Interviewer: What is the target, and where does the binder sit?

Designer: It is a chalcone isomerase domain-containing protein from Burkholderiaceae. The binder, a nanobody, is modelled against a group of strands, with neighbouring loops and a short helical stretch. All structures and outcomes here are computed predictions, untested by experiment.

Interviewer: The target sequence is: MLGFCLYKAELWSPQTPVSADTPFALVLKYERSVSGERMVSTGIDEMQRLAPRPIANDTLNAWREDMQRAFGDVSRGDELCGVYLPGRGARFYTNGTLKADVRDLAFARAFFGIWLDPNTRAPSLRRHLLGESP

The starting nanobody is: EVQLVESGGRLVRTGGSLRLSCAASGRTFSIKAMGWFRQAPGKEREVVAAGLLSIGVAWHADFVKGRFTISRDNAKNTVYLQMNSLKPEDTAVYYCAAAAAGRGLNGWAYWGQGTQVTVSS

Predicted starting complex, target first:
């Protein structure tokens, strides 16, 4: 589930409106335990669902490995932060410690698309993250 | 509440350097991000640089990239703006701002009084 049930989420950015050319950080404060394995598998499934074309297996394997480095098991109170860096890729932190620095812009766009794509499974969360009034 | 105090603004020559400081006090554990904004006479206020305090991620506006650097003193709840290769166009009042947890994109809730930077020809 991509919603308030698993975590509280904030999107931080020095600029508004947020776009593909804007750096931003997605901060998730978990309210339940979730395995890293589940986070990776759910993320891969969502990136495939949102992709305009099927993603090649070699690409999915590389993305899965990147996410396995980025996401371990989390417990209530753990904070995950994903940072989008325009023109470069994404960095992932757990509780302030860098876990992965993924220099893959296609991955970064697909990954943050899980929350920010207009076709996200959680449109209410997307509006909240973008600062839109309900 | 949080109080922000800027310092370091002064008159400098074109090509010079200047370091601004912003010290945060009060309920600083709630601060998620700090940043620098500026406002020149007759212009709208604009973001110059910003960073998340917990992880050291920094962003700089394109018009200052390569010349200005935001940094942090982890021990002092202080952020800095190092300003190099200053131009007359950088003349403005510079403001420190802070964003609190739980406020997201609308979170620039705390502002300093500003410090004047003047760059002469």
């Amino acid at each position: 589930m991509l919603g308030f049930c698993l975590y509280k989420a904030e999107l931080w950015s020095p600029q508004t409106p947020v776009s593909a050319d804007t750096p931003f950080a997605l901060v998730l404060k978990y309210e339940r335990s979730v395995s890293g394995e589940r986070m990776v598998s759910t993320g891969i499934d969502e990136m495939q669902r949102l992709a305009p074309r099927p993603i090649a297996n070699d690409t999915l394997n590389a993305w899965r490995e990147d996410m396995q480095r980025a996401f371990g098991d989390v417990s209530r109170g753990d904070e995950l932060c994903g940072v989008y860096l325009p023109g470069r890729g994404a960095r992932f932190y757990t509780n302030g410690t860098l876990k992965a620095d993924v220099r893959d812009l296609a991955f970064a766009r697909a990954f943050f698309g899980i929350w920010l794509d207009p076709n996200t499974r959680a449109p209410s969360l997307r509006r909240h993250l973008l600062g839109e009034s309900p | 509440e949080v109080q922000l105090v800027e310092s370091g603004g002064r008159l400098v020559r074109t090509g010079g350097s200047l370091r601004l400081s912003c010290a945060a006090s009060g309920r600083t554990f709630s601060i998620k991000a700090m940043g620098w904004f500026r406002q020149a006479p007759g212009k709208e206020r604009e973001v110059v640089a910003a960073g998340l305090l917990s992880i050291g991620v920094a962003w700089h506006a394109d018009f200052v990239k390569g010349r200005f650097t935001i940094s942090r003193d982890n021990a002092k709840n202080t952020v800095y703006l190092q300003m190099n290769s200053l131009k007359p166009e950088d003349t403005a009042v510079y403001y420190c701002a802070a964003a609190a947890a739980g406020r997201g994109l609308n979170g620039w809730a705390y502002w300093g009084q500003g410090t004047q930077v003047t760059v002469s020809s």

How do they meet?

Designer: Numbering runs sequentially along each chain, without an antibody scheme. Binder A33, A50, L52 and W108 surround target W12. In CDR2, binder I55 and V57 meet target Y93 and its neighbours, while binder W59 rests against target P14, Q15 and P23. Binder K32 in CDR1 forms a salt bridge with target E79. In CDR3, the G102 backbone hydrogen-bonds to target E10, and binder L105 lies among target residues including L11, V18 and L130.

Interviewer: What happens with G51→D in the binder's CDR2?

Designer: The glycine only grazes target W12. The variant scores level with the start, so it is not kept. Aspartate finds no steady partner on the target, which may explain why its charge matters little.

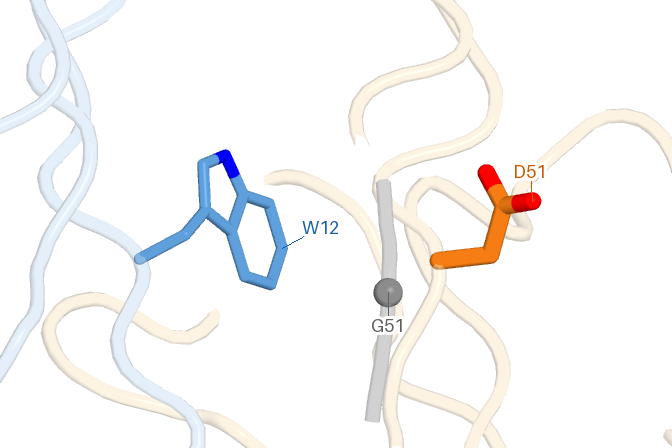
G51→D near target W12, with the old side chain in gray, the new one in orange and target residues in blue. The close-ups each come from a single predicted structure, whose polar contacts are dashed; only those that persist from model to model count as bonds in the text.

Interviewer: And R103→F in CDR3?

Designer: The arginine just brushes target E10. This also scores about the same as the start, which stays. Phenylalanine makes no lasting target contact. Elsewhere, binder V47 and W108 gain contacts with the target's P14–Q15 loop while binder W59 and L105 lose some, with no evident net benefit.

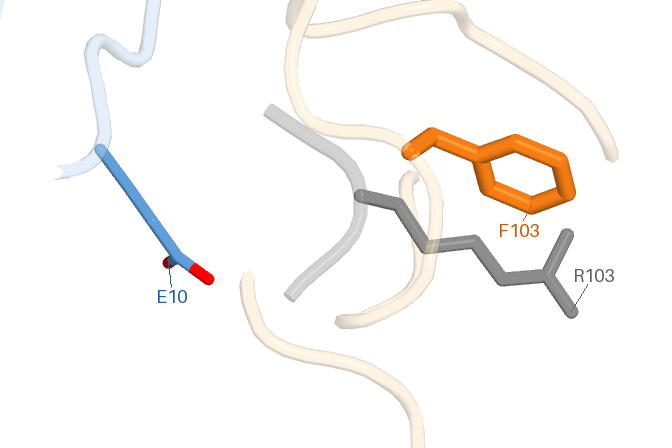
R103→F beside target E10.

Interviewer: What about L52→N in CDR2?

Designer: The leucine lies against target W12. The variant scores below the start and is dropped. No reliable pose emerges, so its contacts are unknown, but a polar amide is probably a poorer partner than leucine for the broad tryptophan ring.

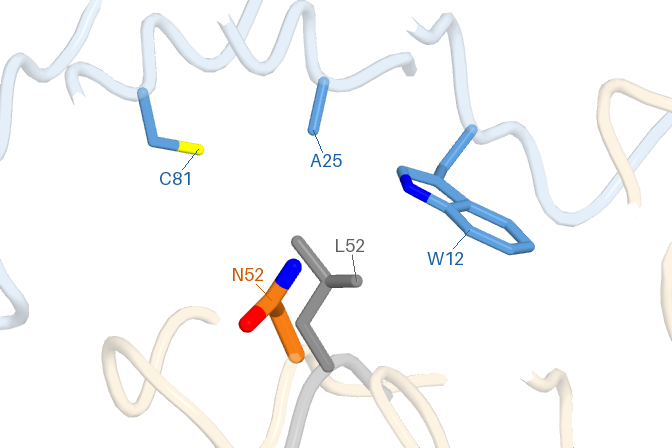
L52→N with target W12, A25 and C81.

Interviewer: How does V57→E fare in the same loop?

Designer: The valine touches target V83 and Y93. This scores above the start and becomes the best design so far. Glutamate keeps those contacts, hydrogen-bonds to target Y93 and lies along target R91, forming a salt bridge with it, although binder L105 loses touch with target S13. Its carbon stem probably does valine's job while its carboxylate reaches polar partners that valine cannot use.

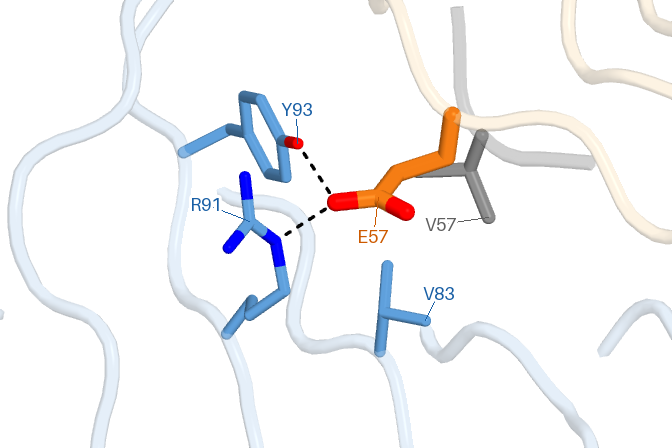
V57→E with target V83, R91 and Y93.

Interviewer: What does I55→T/L105→P/G107→E do?

Designer: In the current design, binder I55 touches target Y93, binder L105 meets target L11, T16 and V18, and binder G107 has no steady contact. The combination scores above the best design so far, and all three replacements are carried forward with E57.

T55 sits against target C81 and Y93, P105 meets target V18, L129 and L130, and E107 finds no stable partner. Binder N106 now touches target Q15 and hydrogen-bonds to T16, while binder E57 lies less closely along target R91. Threonine may fit its spot neatly, and proline may stiffen CDR3, but no single replacement can take the credit.

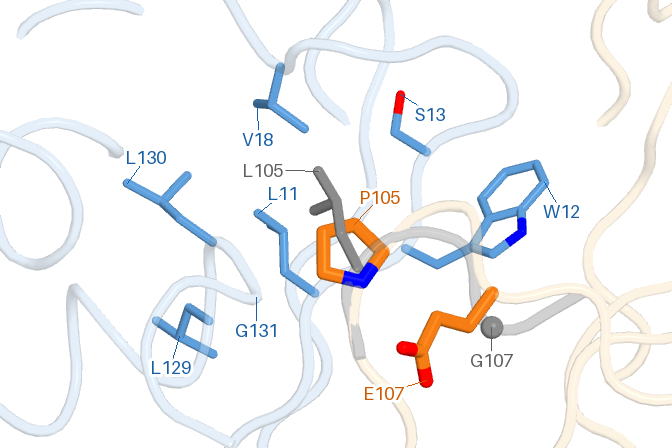
L105→P/G107→E with target residues including L11, V18, L129 and L130.

Interviewer: And G51→I/A101→S/N106→F?

Designer: Binder G51 and A101 only skim target W12 and E10, respectively. Binder N106 lies against target Q15 and T16, hydrogen-bonding to T16 and the Q15 backbone. The variant scores on a par with the best design so far and is set aside.

I51 has no steady contact, S101 grazes target E10 and W12, and F106 spreads over target S13, Q15, T16 and V18. Target W12 gains binder A99 but loses A50 and W108, and binder P105 leaves target V18. The ring's added surface may offset the lost hydrogen bonds, though the effects cannot be separated.

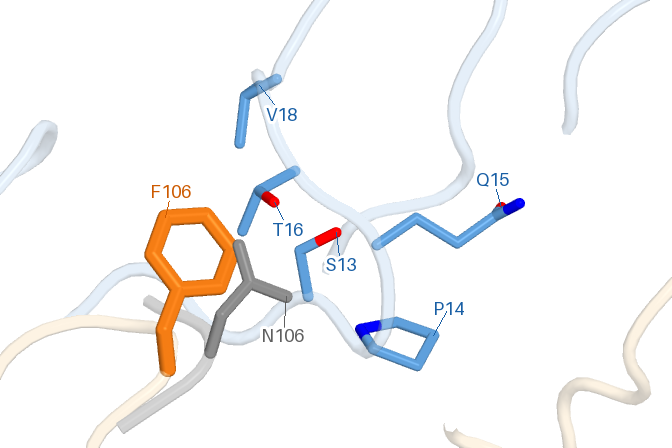
N106→F with target S13, P14, Q15, T16 and V18.

Interviewer: What if the set is A99→P/A101→S/N106→F?

Designer: Binder A99 makes glancing contact with target W12, and binder A101 and N106 start as just described. Again the variant scores level, leaving the best design so far unchanged. P99 settles against target W12, S101 hydrogen-bonds to target E10, and F106 touches target T16. The asparagine's hydrogen bonds disappear and binder W108 leaves target W12, so gains and losses plausibly cancel.

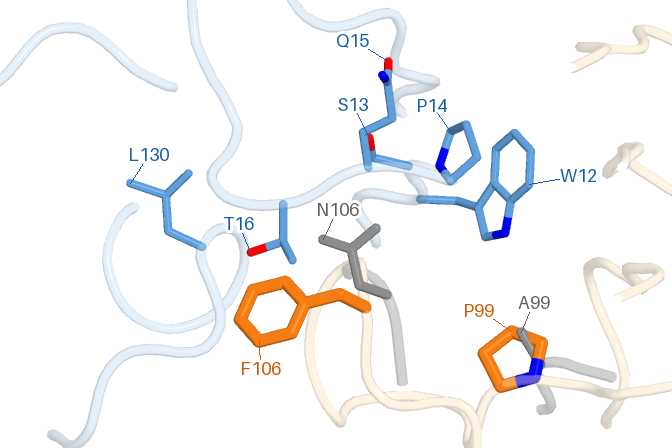
A99→P/N106→F with target residues including W12, Q15 and T16.

Interviewer: How about P105→I alone?

Designer: The proline rests against target V18, L129 and L130. Isoleucine scores about even with it, so proline stays. I105 touches target L11, T16 and L130 and makes a backbone-to-backbone hydrogen bond with L129, while binder N106 loses its close fit against target Q15. This largely nonpolar patch seems to accept different hydrophobic shapes.

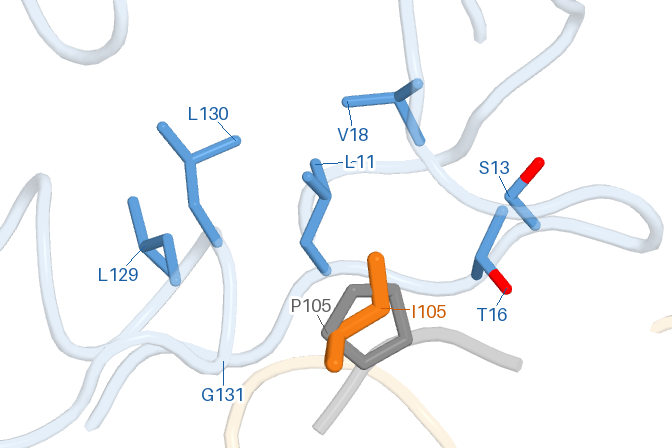
P105→I with target residues including L11, T16, V18, L129 and L130.

Interviewer: What comes of A99→L/A101→K/N106→L?

Designer: The two alanines lightly touch target W12 and E10, and the asparagine hydrogen-bonds to target Q15 and T16. This variant scores far below the best design so far and is discarded.

L99 meets target W12 and K101 forms a salt bridge with target E10, but L106 scarcely reaches target L11. Binder G102 loses its backbone hydrogen bond to target E10, and binder W59 and P105 lose target Q15 and V18, respectively. The replacements together may push CDR3 out of position. A new salt bridge does not by itself ensure a better design.

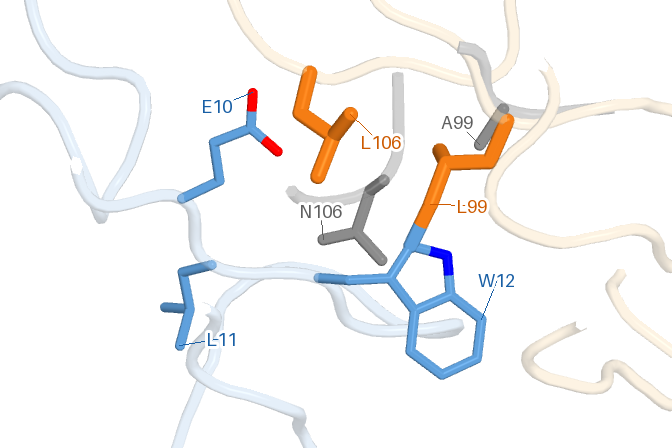
A99→L/N106→L with target E10, L11 and W12, the old binder overlaid on the new pose.

Interviewer: And N106→Y alone?

Designer: The asparagine again starts with its hydrogen bonds to target Q15 and T16. Tyrosine scores above the best design so far and is carried forward. It occupies a different spot, lying against target E10 and W12, hydrogen-bonding to E10 and pairing backbone to backbone with target L11. Binder G102 gives up its bond to target E10, and binder P105 and W108 lose target V18 and W12, respectively. Anchoring CDR3 to this target strand probably outweighs those losses.

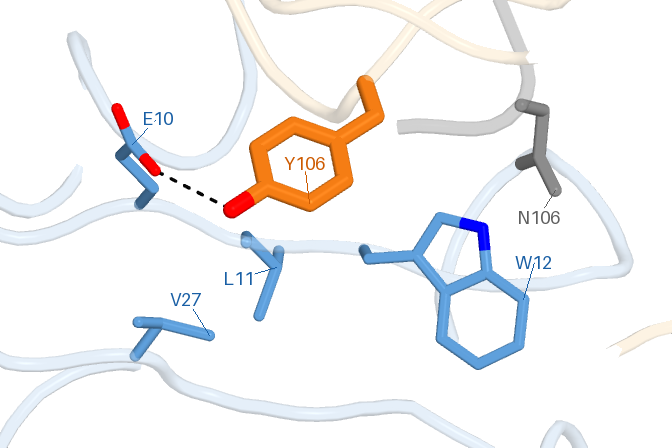
N106→Y with target E10, L11, W12 and V27, the old binder overlaid on the new pose.

Interviewer: Back in CDR2, what does W59→L do?

Designer: The tryptophan covers target P14, Q15 and P23. With leucine, the variant scores far below the best design so far, so tryptophan stays. The complex cannot be placed with confidence. Proline rings stack well on aromatic faces, and the smaller, branched leucine probably cannot span this patch.

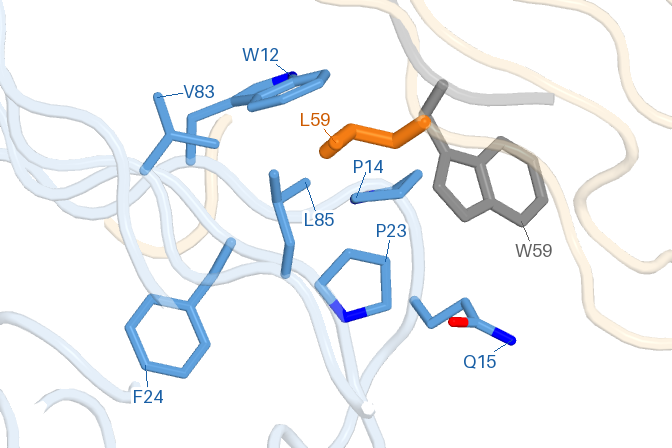
W59→L with target residues including P14, Q15 and P23.

Interviewer: What about Y106→F in CDR3?

Designer: The tyrosine engages target E10, L11 and W12. Removing just its hydroxyl gives a variant that scores far below the best design so far, and it is not kept. F106 shifts to target S13 and T16, without the hydrogen bonds to E10 and L11. Binder G102 regains its bond to target E10, and target W12 trades binder A33 and A50 for K32 and A99. The hydroxyl likely holds the ring at the strand, which fits phenylalanine also settling near target T16 in the earlier combinations.

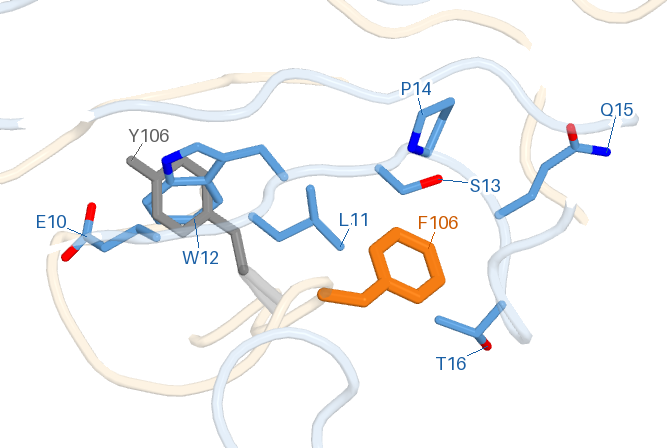
Y106→F with target residues E10 through T16.

Interviewer: And P105→F next door?

Designer: The proline now touches target L11 and L130. The variant scores much the same as the best design so far, so proline remains. F105 keeps only target L11. Binder G104 gains a backbone hydrogen bond with that leucine, while binder Y106 reaches target V27 but loses its hydrogen bond to E10. As with isoleucine, the position looks tolerant. The E10 bond is also apparently dispensable here, perhaps because the new contacts compensate.

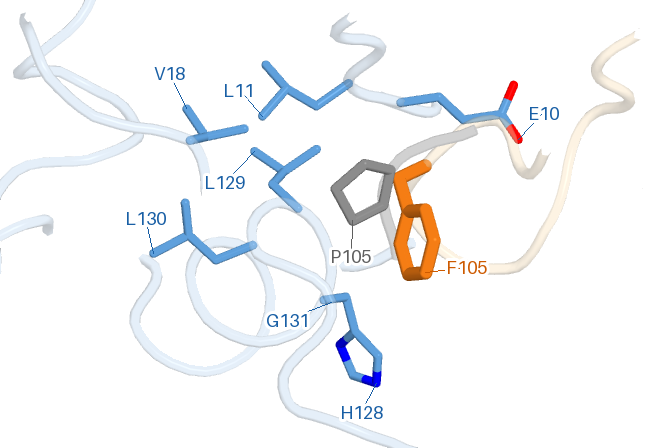
P105→F with target residues including E10, L11 and L130.

Interviewer: How does E57→I in CDR2 compare?

Designer: The glutamate touches target V83 and Y93, with a hydrogen bond to Y93 and a salt bridge to R91. Isoleucine scores far below it, and glutamate is retained. I57 still meets target V83 and Y93 but makes neither polar link. Together with the original valine, this suggests that the carboxylate provides the advantage.

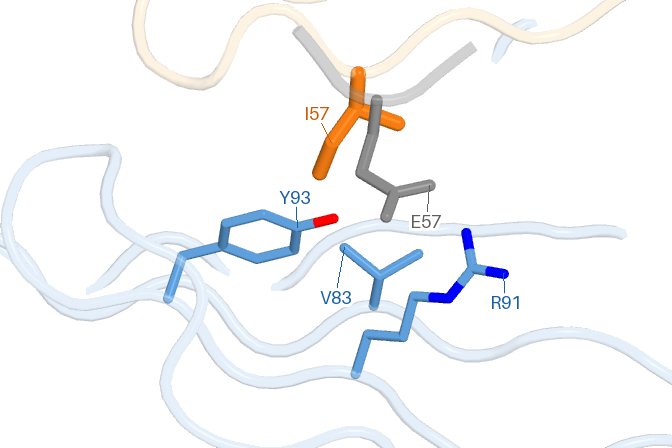
E57→I with target V83, R91 and Y93.

Interviewer: What happens with T55→K?

Designer: The binder's threonine nestles against target C81 and Y93. The variant scores far below the best design so far and is dropped. There is no dependable pose to explain why. Isoleucine and threonine are both accommodated here, so lysine may be too long, or its charge too costly to bury.

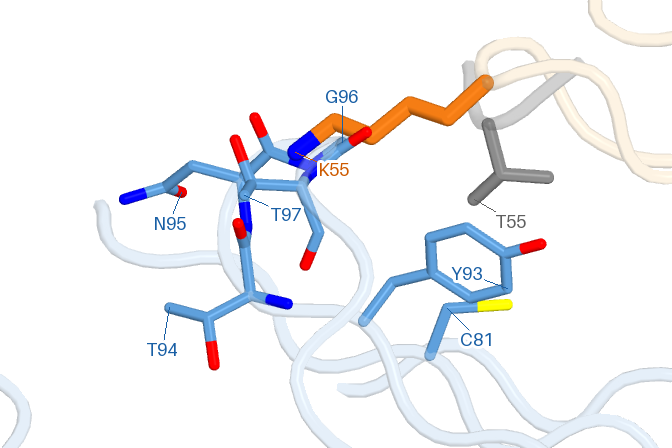
T55→K with target residues including C81, Y93 and G96, the variant overlaid on the earlier design's pose.

Interviewer: Which design is best overall?

Designer: The one carrying I55→T/V57→E/L105→P/N106→Y/G107→E. It scores far above the start, and its interface is predicted with confidence.

Its sequence is: EVQLVESGGRLVRTGGSLRLSCAASGRTFSIKAMGWFRQAPGKEREVVAAGLLSTGEAWHADFVKGRFTISRDNAKNTVYLQMNSLKPEDTAVYYCAAAAAGRGPYEWAYWGQGTQVTVSS

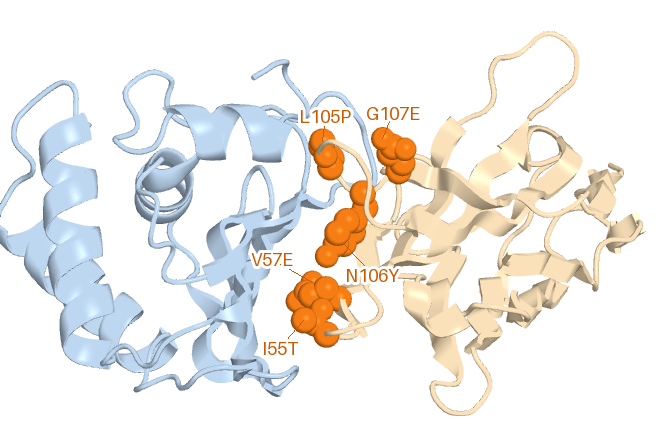
The whole final complex, with the target in pale blue, the binder in pale orange and side chains that differ from the start as orange spheres.

Interviewer: What does this target want from a binder?

Designer: The predictions favor nonpolar side chains around target W12, supplied by binder A33, A50 and L52, and a broad aromatic face at binder 59 over target P14, Q15 and P23. They also favor residues that combine close contact with a well-placed polar group: glutamate at binder 57 for target R91 and Y93, and tyrosine at binder 106 for target E10, L11 and W12. A compact, uncharged residue suits binder 55, beside target C81 and Y93.

Binder 105 accepts proline, isoleucine or phenylalanine, and the replacements tried at binder 51 and 103 change little. In the binder, the predictions argue against asparagine at 52, lysine at 55, a purely hydrophobic residue at 57, leucine at 59, the A99→L/A101→K/N106→L combination, and removing the hydroxyl from Y106.